Scientist: The target is a cupin type-1 domain-containing protein from Pleosporales: MQTTSLKALVIALAIGTTQAAPTAAELITTPTHLERYRKILADASGEKLLPEPELSKATIWDFSQSTGNIIGSNGGHVSGIDPQSFPFIFDADFNVNYATAGPCGILLPHIHPRANEFFTTIDNEFTVGTRLEIGVFGPNNPEYVHKLPKDSGTLFPQGSIHWQINDSQNCKPSTAVVFLTSSDPGSTAVLQEPVDASMAKRLLGRADFEQVRAITPPHIVKLLDKCFERCNIA

The starting binder is a nanobody: EVQLVESGGGLVQAGGSLRLSCAASGSVSRILETGWYRQAPGKQRVVVASILNGIFDAYSNSVKGRFTISRDNAKNTVYLQMNSLKPEDTAVYYCWLEESDFDDYWGQGTQVTVSS

Computed backbone of the complex, before any changes:
């Protein structure tokens, strides 16, 4: 049964010589979908699937983990699929985010420069605002605001300025699933003068929001202040 | 600038029914949410039922199936039909309205007392 050190070493080396996941540079320089999928999913021979657990790691994204594109603060977190660590999404033409907002958590006004967004509420409410490009309403450029109950959703067209707040009356967390029509949608803050660009990517709680209050549109400040008072958020 | 006036409260026996009304007057613009809160003695004011965007009804778990919220747009009035009333429903009921600019308006409250 073992001699153990040599057999275990050989077994470990055979098991441990799995193919490393391809880098973004390797995928960009690989000309066809077929060849890119081979680099992601095939073993060293190119003719068989990766062994487990490598196959499962290459094909399953775990939104509950703290890795990848998780952007969070005391207002909650947004967990997105990271093309760097999940190259299987590279060619997919979409991405998916899970957003879990604490009470009064806010995503400040922003744009996705490369994607449409469908924002789907799962278990609670969100209040959302949307402003479309100039020209849709002739000379006018209105914002529209909605309260999304659970099990509902809305489209934020590519390039629309939009924001989301969990201002639910029950003062409980709210989860959204977000569909984006690019694996690399991007995000651009739309604030007068952002103090720290990283703040514009987060679900902000009250402490973080106070740092950007002065540059936040007044109607959004009003909604948040009502929520902070209602939910006793310090 | 918006004024809300509740009516229809009172004393009722357990198992009975009441209908609350809330009339809005003044310059009412786009309504995001309107509905009813209640405050029991010694408790915080909590939401009971509301209408979101004029098309979605929402209810707290404690009243779901017993209470029905509705709105008459022509009269600018929201109603709460309260059936199968319990002593636990005893509270001051407040009408509430949020406009699209997020201004809130509250009524003065109407007492509902459910005797056992």
């Amino acid at each position: 049964m073992q001699t153990t050190s040599l057999k275990a070493l050989v077994i470990a080396l055979a098991i441990g010589t799995t193919q490393a996941a391809p880098t973004a540079a390797e995928l960009i320089t690989t000309p066809t979908h077929l060849e890119r999928y081979r680099k992601i999913l095939a073993d060293a021979s190119g003719e068989k699937l990766l062994p487990e657990p490598e196959l499962s790691k290459a094909t399953i994204w775990d939104f509950s983990q703290s890795t990848g594109n998780i952007i969070g603060s005391n207002g909650g977190h947004v967990s997105g699929i990271d093309p760097q660590s999940f190259p299987f999404i590279f060619d997919a033409d979409f991405n998916v985010n899970y957003a879990t907002a604490g009470p009064c958590g806010i995503l400040l006004p922003h744009i996705h420069p490369r994607a449409n967004e469908f924002f789907t509420t799962i278990d609670n409410e969100f209040t959302v605002g949307t402003r479309l490009e100039i020209g849709v309403f002739g000379p006018n450029n209105p914002e529209y605001v909605h309260k999304l109950p659970k099990d509902s959703g809305t489209l934020f067209p590519q390039g629309s300025i939009h924001w989301q707040i969990n201002d639910s009356q029950n003062c409980k967390p709210s989860t959204a699933v977000v569909f984006l029509t690019s694996s690399d949608p991007g995000s651009t803050a739309v604030l007068q003068e952002p103090v720290d660009a990283s703040m514009a990517k987060r679900l902000l709680g009250r402490a973080d929001f106070e740092q950007v209050r002065a540059i936040t549109p007044p109607h959004i400040v009003k909604l948040l202040d009502k929520c902070f008072e209602r939910c006793n958020i310090a | 600038e918006v004024q809300l006036v509740e009516s229809g409260g009172g004393l009722v026996q357990a198992g009975g029914s009441l209908r609350l009304s809330c009339a809005a007057s003044g310059s009412v613009s786009r309504i995001l949410e309107t509905g009813w809160y209640r405050q029991a003695p010694g408790k915080q004011r909590v939401v009971v039922a509301s209408i979101l965007n004029g098309i979605f009804d929402a209810y707290s778990n404690s009243v779901k199936g017993r209470f029905t919220i509705s709105r008459d747009n022509a009269k600018n009035t929201v109603y709460l039909q309260m059936n199968s009333l319990k002593p636990e429903d005893t509270a001051v009921y407040y009408c509430w309205l949020e406009e699209s600019d997020f201004d809130d308006y509250w009524g003065q409250g109407t007492q509902v007392t459910v005797s056992s």

Where does it sit?

Colleague: Against the target's Val145 to Leu148 strand, nearby loops, and a helix carrying His219, Lys222, Leu223 and Lys226. Numbering is sequential along each chain, not an antibody scheme, and every residue above 116 is the target's. All structures and outcomes here are computed predictions, so real binding may differ.

Scientist: Take that nanobody as the template, our running best. Its CDR2 residue Phe56 rests on target Pro149. What does Phe56 to Leu do?

Colleague: The design ranks lower. Leucine still meets Pro149, but binder Glu33 and Asn53 stop packing against target Lys147. An aromatic face probably suits the proline ring better.

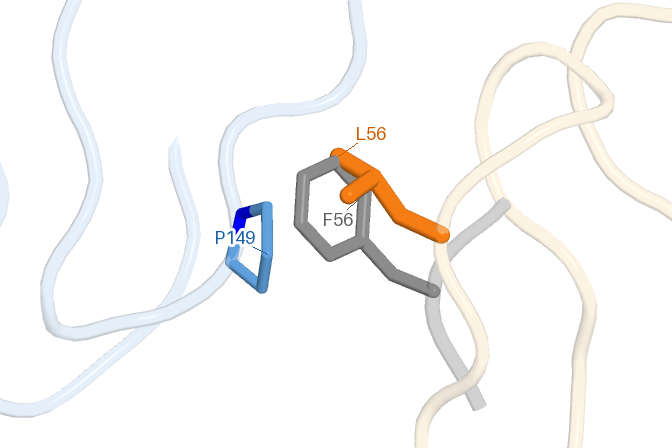
Phe56 to Leu beside target Pro149, with the old side chain gray, the new one orange and target residues blue. Throughout, dashed lines are the polar contacts of just the one model drawn; a bond that most other predictions lack is treated as absent in the text.

Scientist: In CDR3, Glu98 forms salt bridges with target Lys147 and Lys226, near the like-charged Asp167. What about Glu98 to Asp?

Colleague: It ranks far lower, and the binder can't be placed reliably. Aspartate keeps the charge but is one carbon shorter, so it may be unable to reach both lysines.

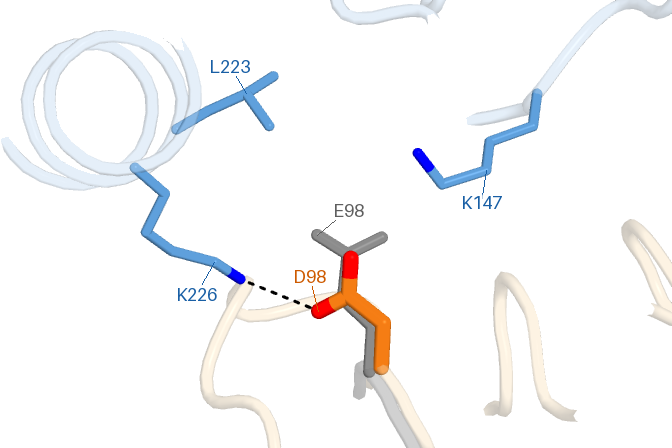
Glu98 to Asp, with target Lys147, Leu223 and Lys226.

Scientist: Neither Ala58 in CDR2 nor Glu99 in CDR3 touches the target consistently. How do Ala58 to Val and Glu99 to Asp fare together?

Colleague: This design ranks higher and becomes the template. Val58 grazes target Glu125 and Pro149, while Asp99 makes no lasting contact. Valine may fill a small gap, though neither change can be credited separately.

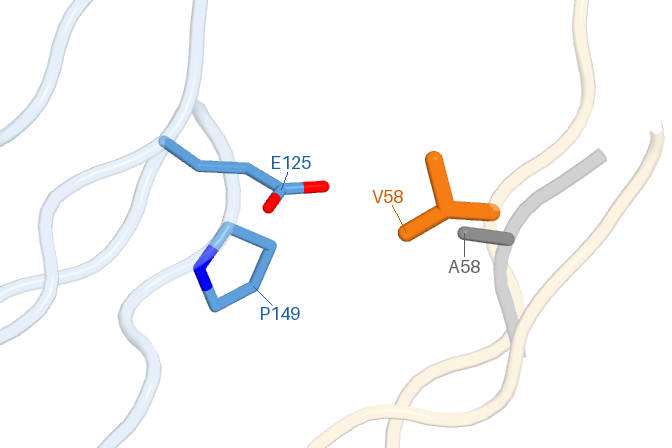
Ala58 to Val, with target Glu125 and Pro149.

Scientist: Leu32 in CDR1 lies against target Val145 and Lys147, and Leu52 in CDR2 against Glu125, Lys147 and Pro149. Suppose we change Leu32 to Gln and Leu52 to Ile?

Colleague: The pair ranks lower. Ile52 keeps the same partners, but Gln32 only brushes Val145, and binder Asn53 stops packing against Lys147. Losing nonpolar cover over the strand is a plausible cause, although isoleucine's shape could also matter.

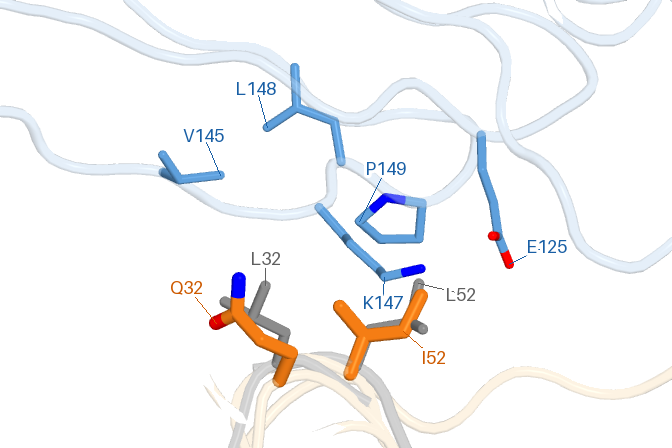
Leu52 to Ile and Leu32 to Gln, with target Glu125, Val145, Lys147 and Pro149.

Scientist: Binder Asn53 touches target Lys147 and hydrogen-bonds to its backbone. Phe102 in CDR3 nestles among Val145, Trp163, His219 and Leu223, its backbone bonding to Lys226. What of Asn53 to Gln with Phe102 to Trp?

Colleague: That ranks much lower. Gln53 trades the backbone bond for one to target His146. Trp102 lies along the helix and reaches Thr127 but misses Trp163, and binder Leu32 loses Val145. Either larger side chain could be disturbing the fit.

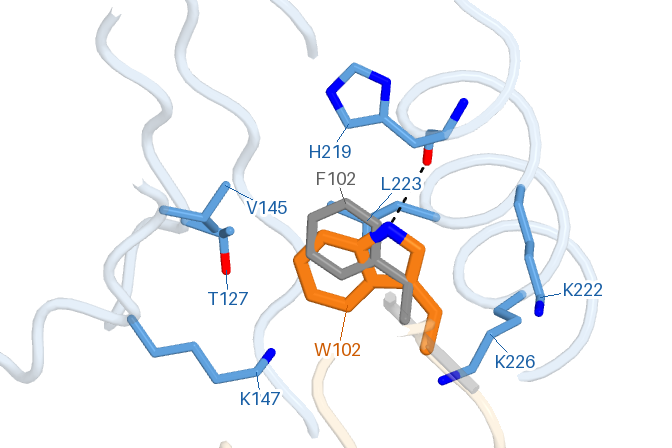
Phe102 to Trp, with target Thr127, Val145, His219, Lys222, Leu223 and Lys226.

Scientist: And Asn53 to Asp alone, at that same contact with target Lys147?

Colleague: It ranks about level, so the template keeps asparagine. Aspartate, similar in size, preserves the backbone bond and adds packing and a hydrogen bond with target His146. Those additions bring no clear benefit here.

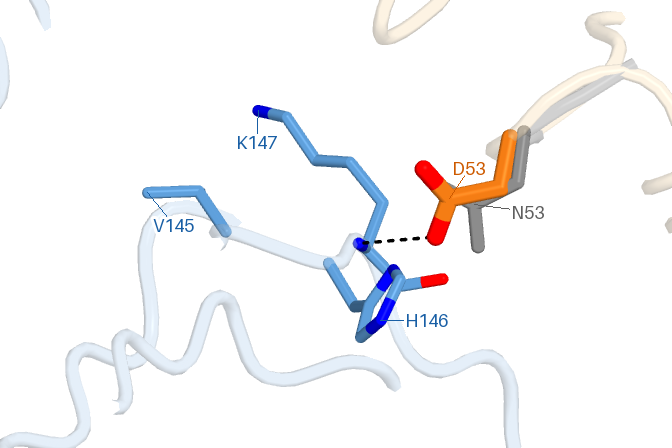
Asn53 to Asp, with target Val145, His146 and Lys147.

Scientist: What about Asn53 to Pro with Phe102 to Tyr, replacing the binder's link to the Lys147 backbone and its ring against Trp163?

Colleague: The design ranks far lower, with no dependable pose to inspect. Proline lacks a hydrogen-bonding side chain and constrains the loop, while tyrosine would bring a hydroxyl into a largely nonpolar pocket. Either might be responsible.

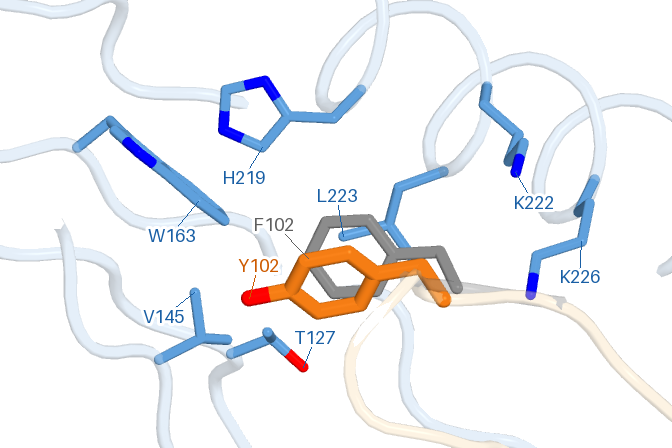
Phe102 to Tyr laid onto the earlier design's pose, with target Val145, Trp163, His219 and Leu223.

Scientist: Binder Leu32 covers target Val145 and shares Lys147 with Asn53. How does Leu32 to Asp with Asn53 to Gln rank?

Colleague: Lower than the template. Asp32 touches only Lys147, and Gln53 lies against His146 and Lys147 without the backbone bond. Binder Val47 and Phe102 gain contacts, but these apparently don't make up for a poorer fit along the strand.

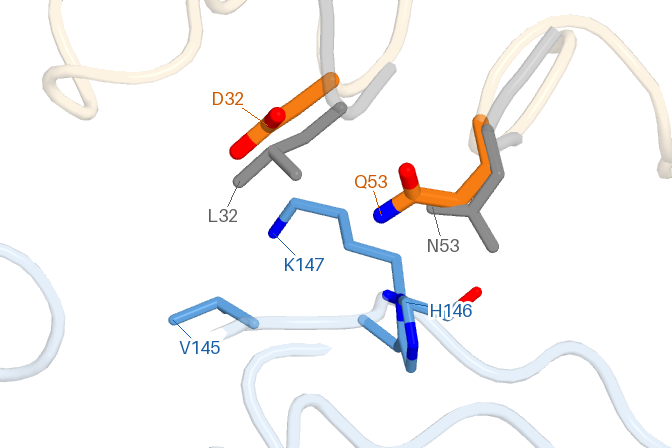
Asn53 to Gln and Leu32 to Asp, with target Val145, His146 and Lys147.

Scientist: Ser29 in CDR1 and Ile55 in CDR2 have no regular partner on the target. What happens with Ser29 to Lys and Ile55 to Gly?

Colleague: The design ranks higher, and both changes join the template. Neither new residue makes steady contact, but binder Asn53 gains a bond to the Val145 backbone and stops packing against Lys147. Glycine might let the loop settle differently, though the contacts don't reveal which change matters.

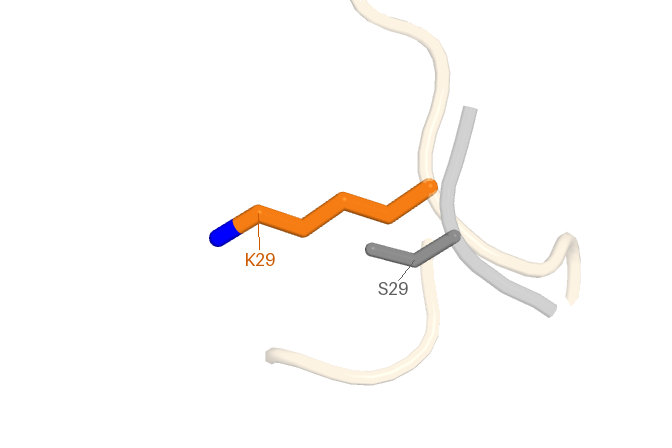
Ser29 to Lys, with no target residue near enough to draw.

Scientist: Binder Leu52 spans target Glu125, Lys147 and Pro149. What does Leu52 to Val do?

Colleague: It ranks lower. Valine keeps Lys147 and Pro149 but seems too short for Glu125. Elsewhere, binder Phe102 loses Trp163, and Arg30 replaces Asn53 in bonding to the Val145 backbone.

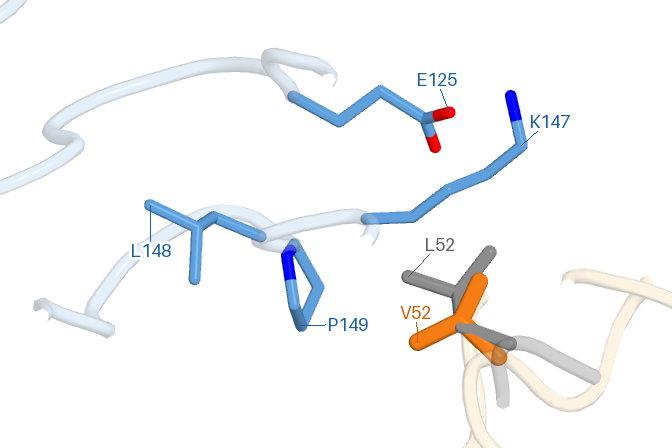
Leu52 to Val, with target Glu125, Lys147, Leu148 and Pro149.

Scientist: Back at the binder's ring on target Pro149, how about Phe56 to Tyr?

Colleague: The ranking is essentially unchanged, and phenylalanine stays. Tyrosine also rests on Pro149. Given the leucine result, this suggests that the ring matters and the hydroxyl is merely tolerated.

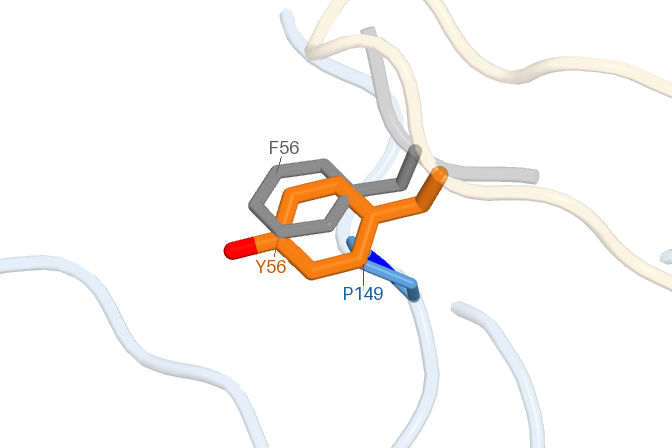
Phe56 to Tyr, with target Pro149.

Scientist: Consider Leu32 to Val with Glu98 to Lys. The binder's leucine touches Val145 and Lys147, and its glutamate pairs with Lys147 and Lys226.

Colleague: That design ranks far lower, and its placement is uncertain. A positive charge between two target lysines would probably replace attraction with repulsion, though the shorter residue at 32 may contribute.

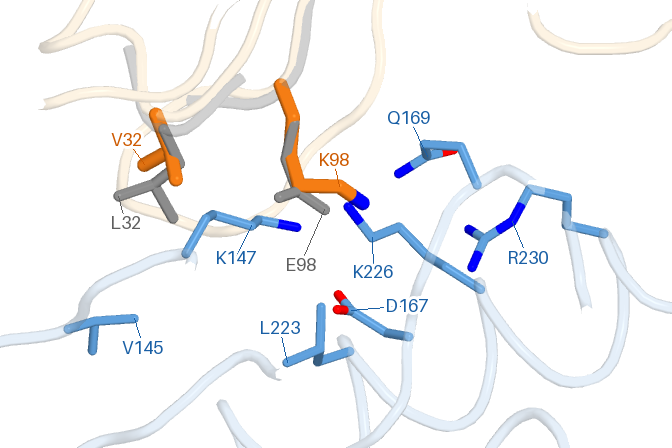
Glu98 to Lys and Leu32 to Val laid onto the earlier design's pose, with target Val145, Lys147, Asp167 and Lys226.

Scientist: Binder Val58 now sits against target Glu125. Where does Val58 to Tyr rank?

Colleague: Much lower. Tyrosine leaves Glu125 and only skims Asn170, while the binder's framework Tyr37 stops packing against Gln169. The ring is probably too bulky for the space valine occupies.

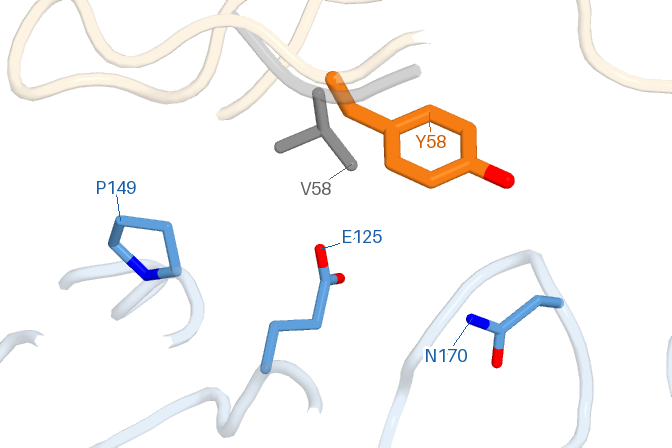
Val58 to Tyr, with target Glu125, Pro149 and Asn170.

Scientist: Trp96 in CDR3 leans on target Gln169. What follows from Trp96 to Val?

Colleague: A far lower rank. Valine has no persistent target contact, and binder Leu52 loses Glu125. The broad indole may both reach Gln169 and support the surrounding binder surface.

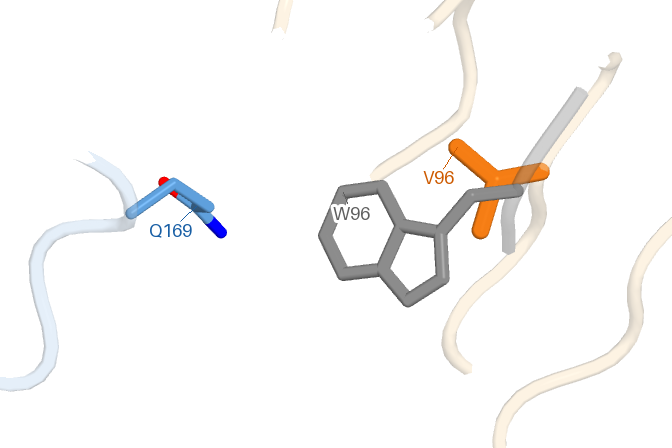
Trp96 to Val, with target Gln169.

Scientist: Glu33 in CDR1 forms a salt bridge with target Lys147 and a hydrogen bond with Gln169, but lies near the negative Glu125. What about Glu33 to Leu, together with Leu52 to Ile over Glu125, Lys147 and Pro149?

Colleague: Together they rank lower. Leu33 touches Lys147 and Gln169 without the polar bonds, and Ile52 keeps its partners. Those bonds may be worth more than relief from repulsion, but both designs containing Ile52 rank lower, so it could share the blame.

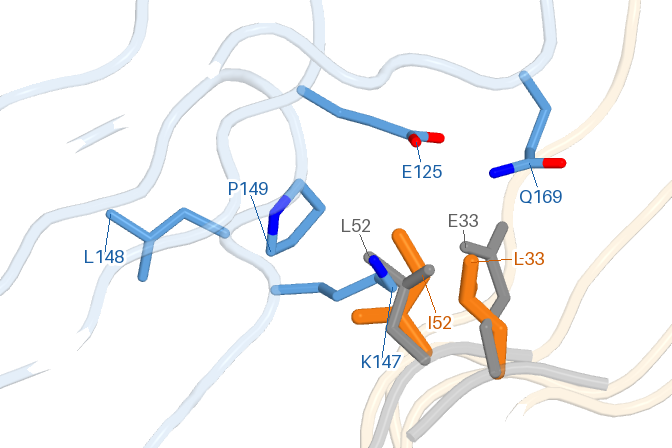
Leu52 to Ile and Glu33 to Leu, with target Glu125, Lys147, Pro149 and Gln169.

Scientist: In this template, binder Asn53 bonds to the backbones of target Val145 and Lys147. How does Asn53 to Asp fare here?

Colleague: It ranks higher and is kept. Asp53 retains the Lys147 backbone bond and both touches and hydrogen-bonds to His146, a reasonable partner for a carboxylate. The same change is neutral on the earlier template, so its value seems to depend on Lys29, Gly55 or both.

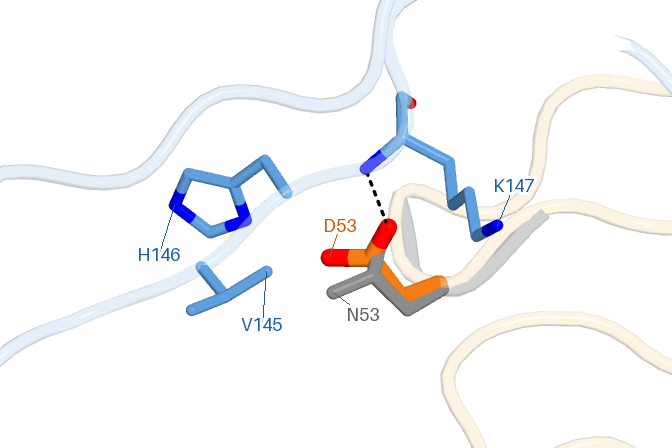
Asn53 to Asp, shown with target Val145, His146 and Lys147.

Scientist: Which design is best overall?

Colleague: The one combining Ser29 to Lys, Asn53 to Asp, Ile55 to Gly, Ala58 to Val and Glu99 to Asp. It ranks far higher than the start, with a confidently predicted interface. Its sequence is: EVQLVESGGGLVQAGGSLRLSCAASGSVKRILETGWYRQAPGKQRVVVASILDGGFDVYSNSVKGRFTISRDNAKNTVYLQMNSLKPEDTAVYYCWLEDSDFDDYWGQGTQVTVSS

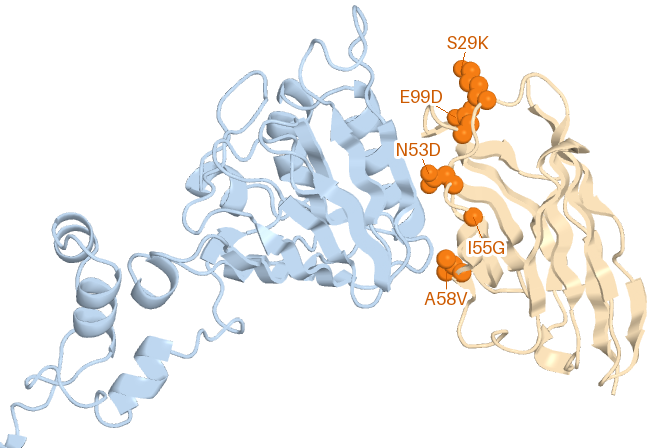
The whole final complex, with the target pale blue, the binder pale orange and side chains that differ from the start as orange spheres.

Scientist: So what does this target want from a binder?

Colleague: The predictions favor acidic side chains facing its lysines: Glu98 between Lys147 and Lys226, Glu33 at Lys147, and Asp103 and Asp104, both unvaried, at Lys222 and Lys226. They also favor closely sized nonpolar residues: Phe102 in the pocket by target Trp163, leucines at 32 and 52 along the strand, valine at 58, an aromatic ring at 56 over Pro149, and Trp96 beside Gln169. Binder position 53 suits a short polar side chain that bonds to the Lys147 backbone, preferably aspartate once Lys29 and Gly55 are present.

They argue against shortening binder Glu98, Leu52 or Trp96, removing the ring at 56, or putting a bulky ring at 58. A positive charge at 98, polar residues at 32, glutamine or proline at 53 and larger rings at 102 also look best avoided, though that evidence comes only from paired changes.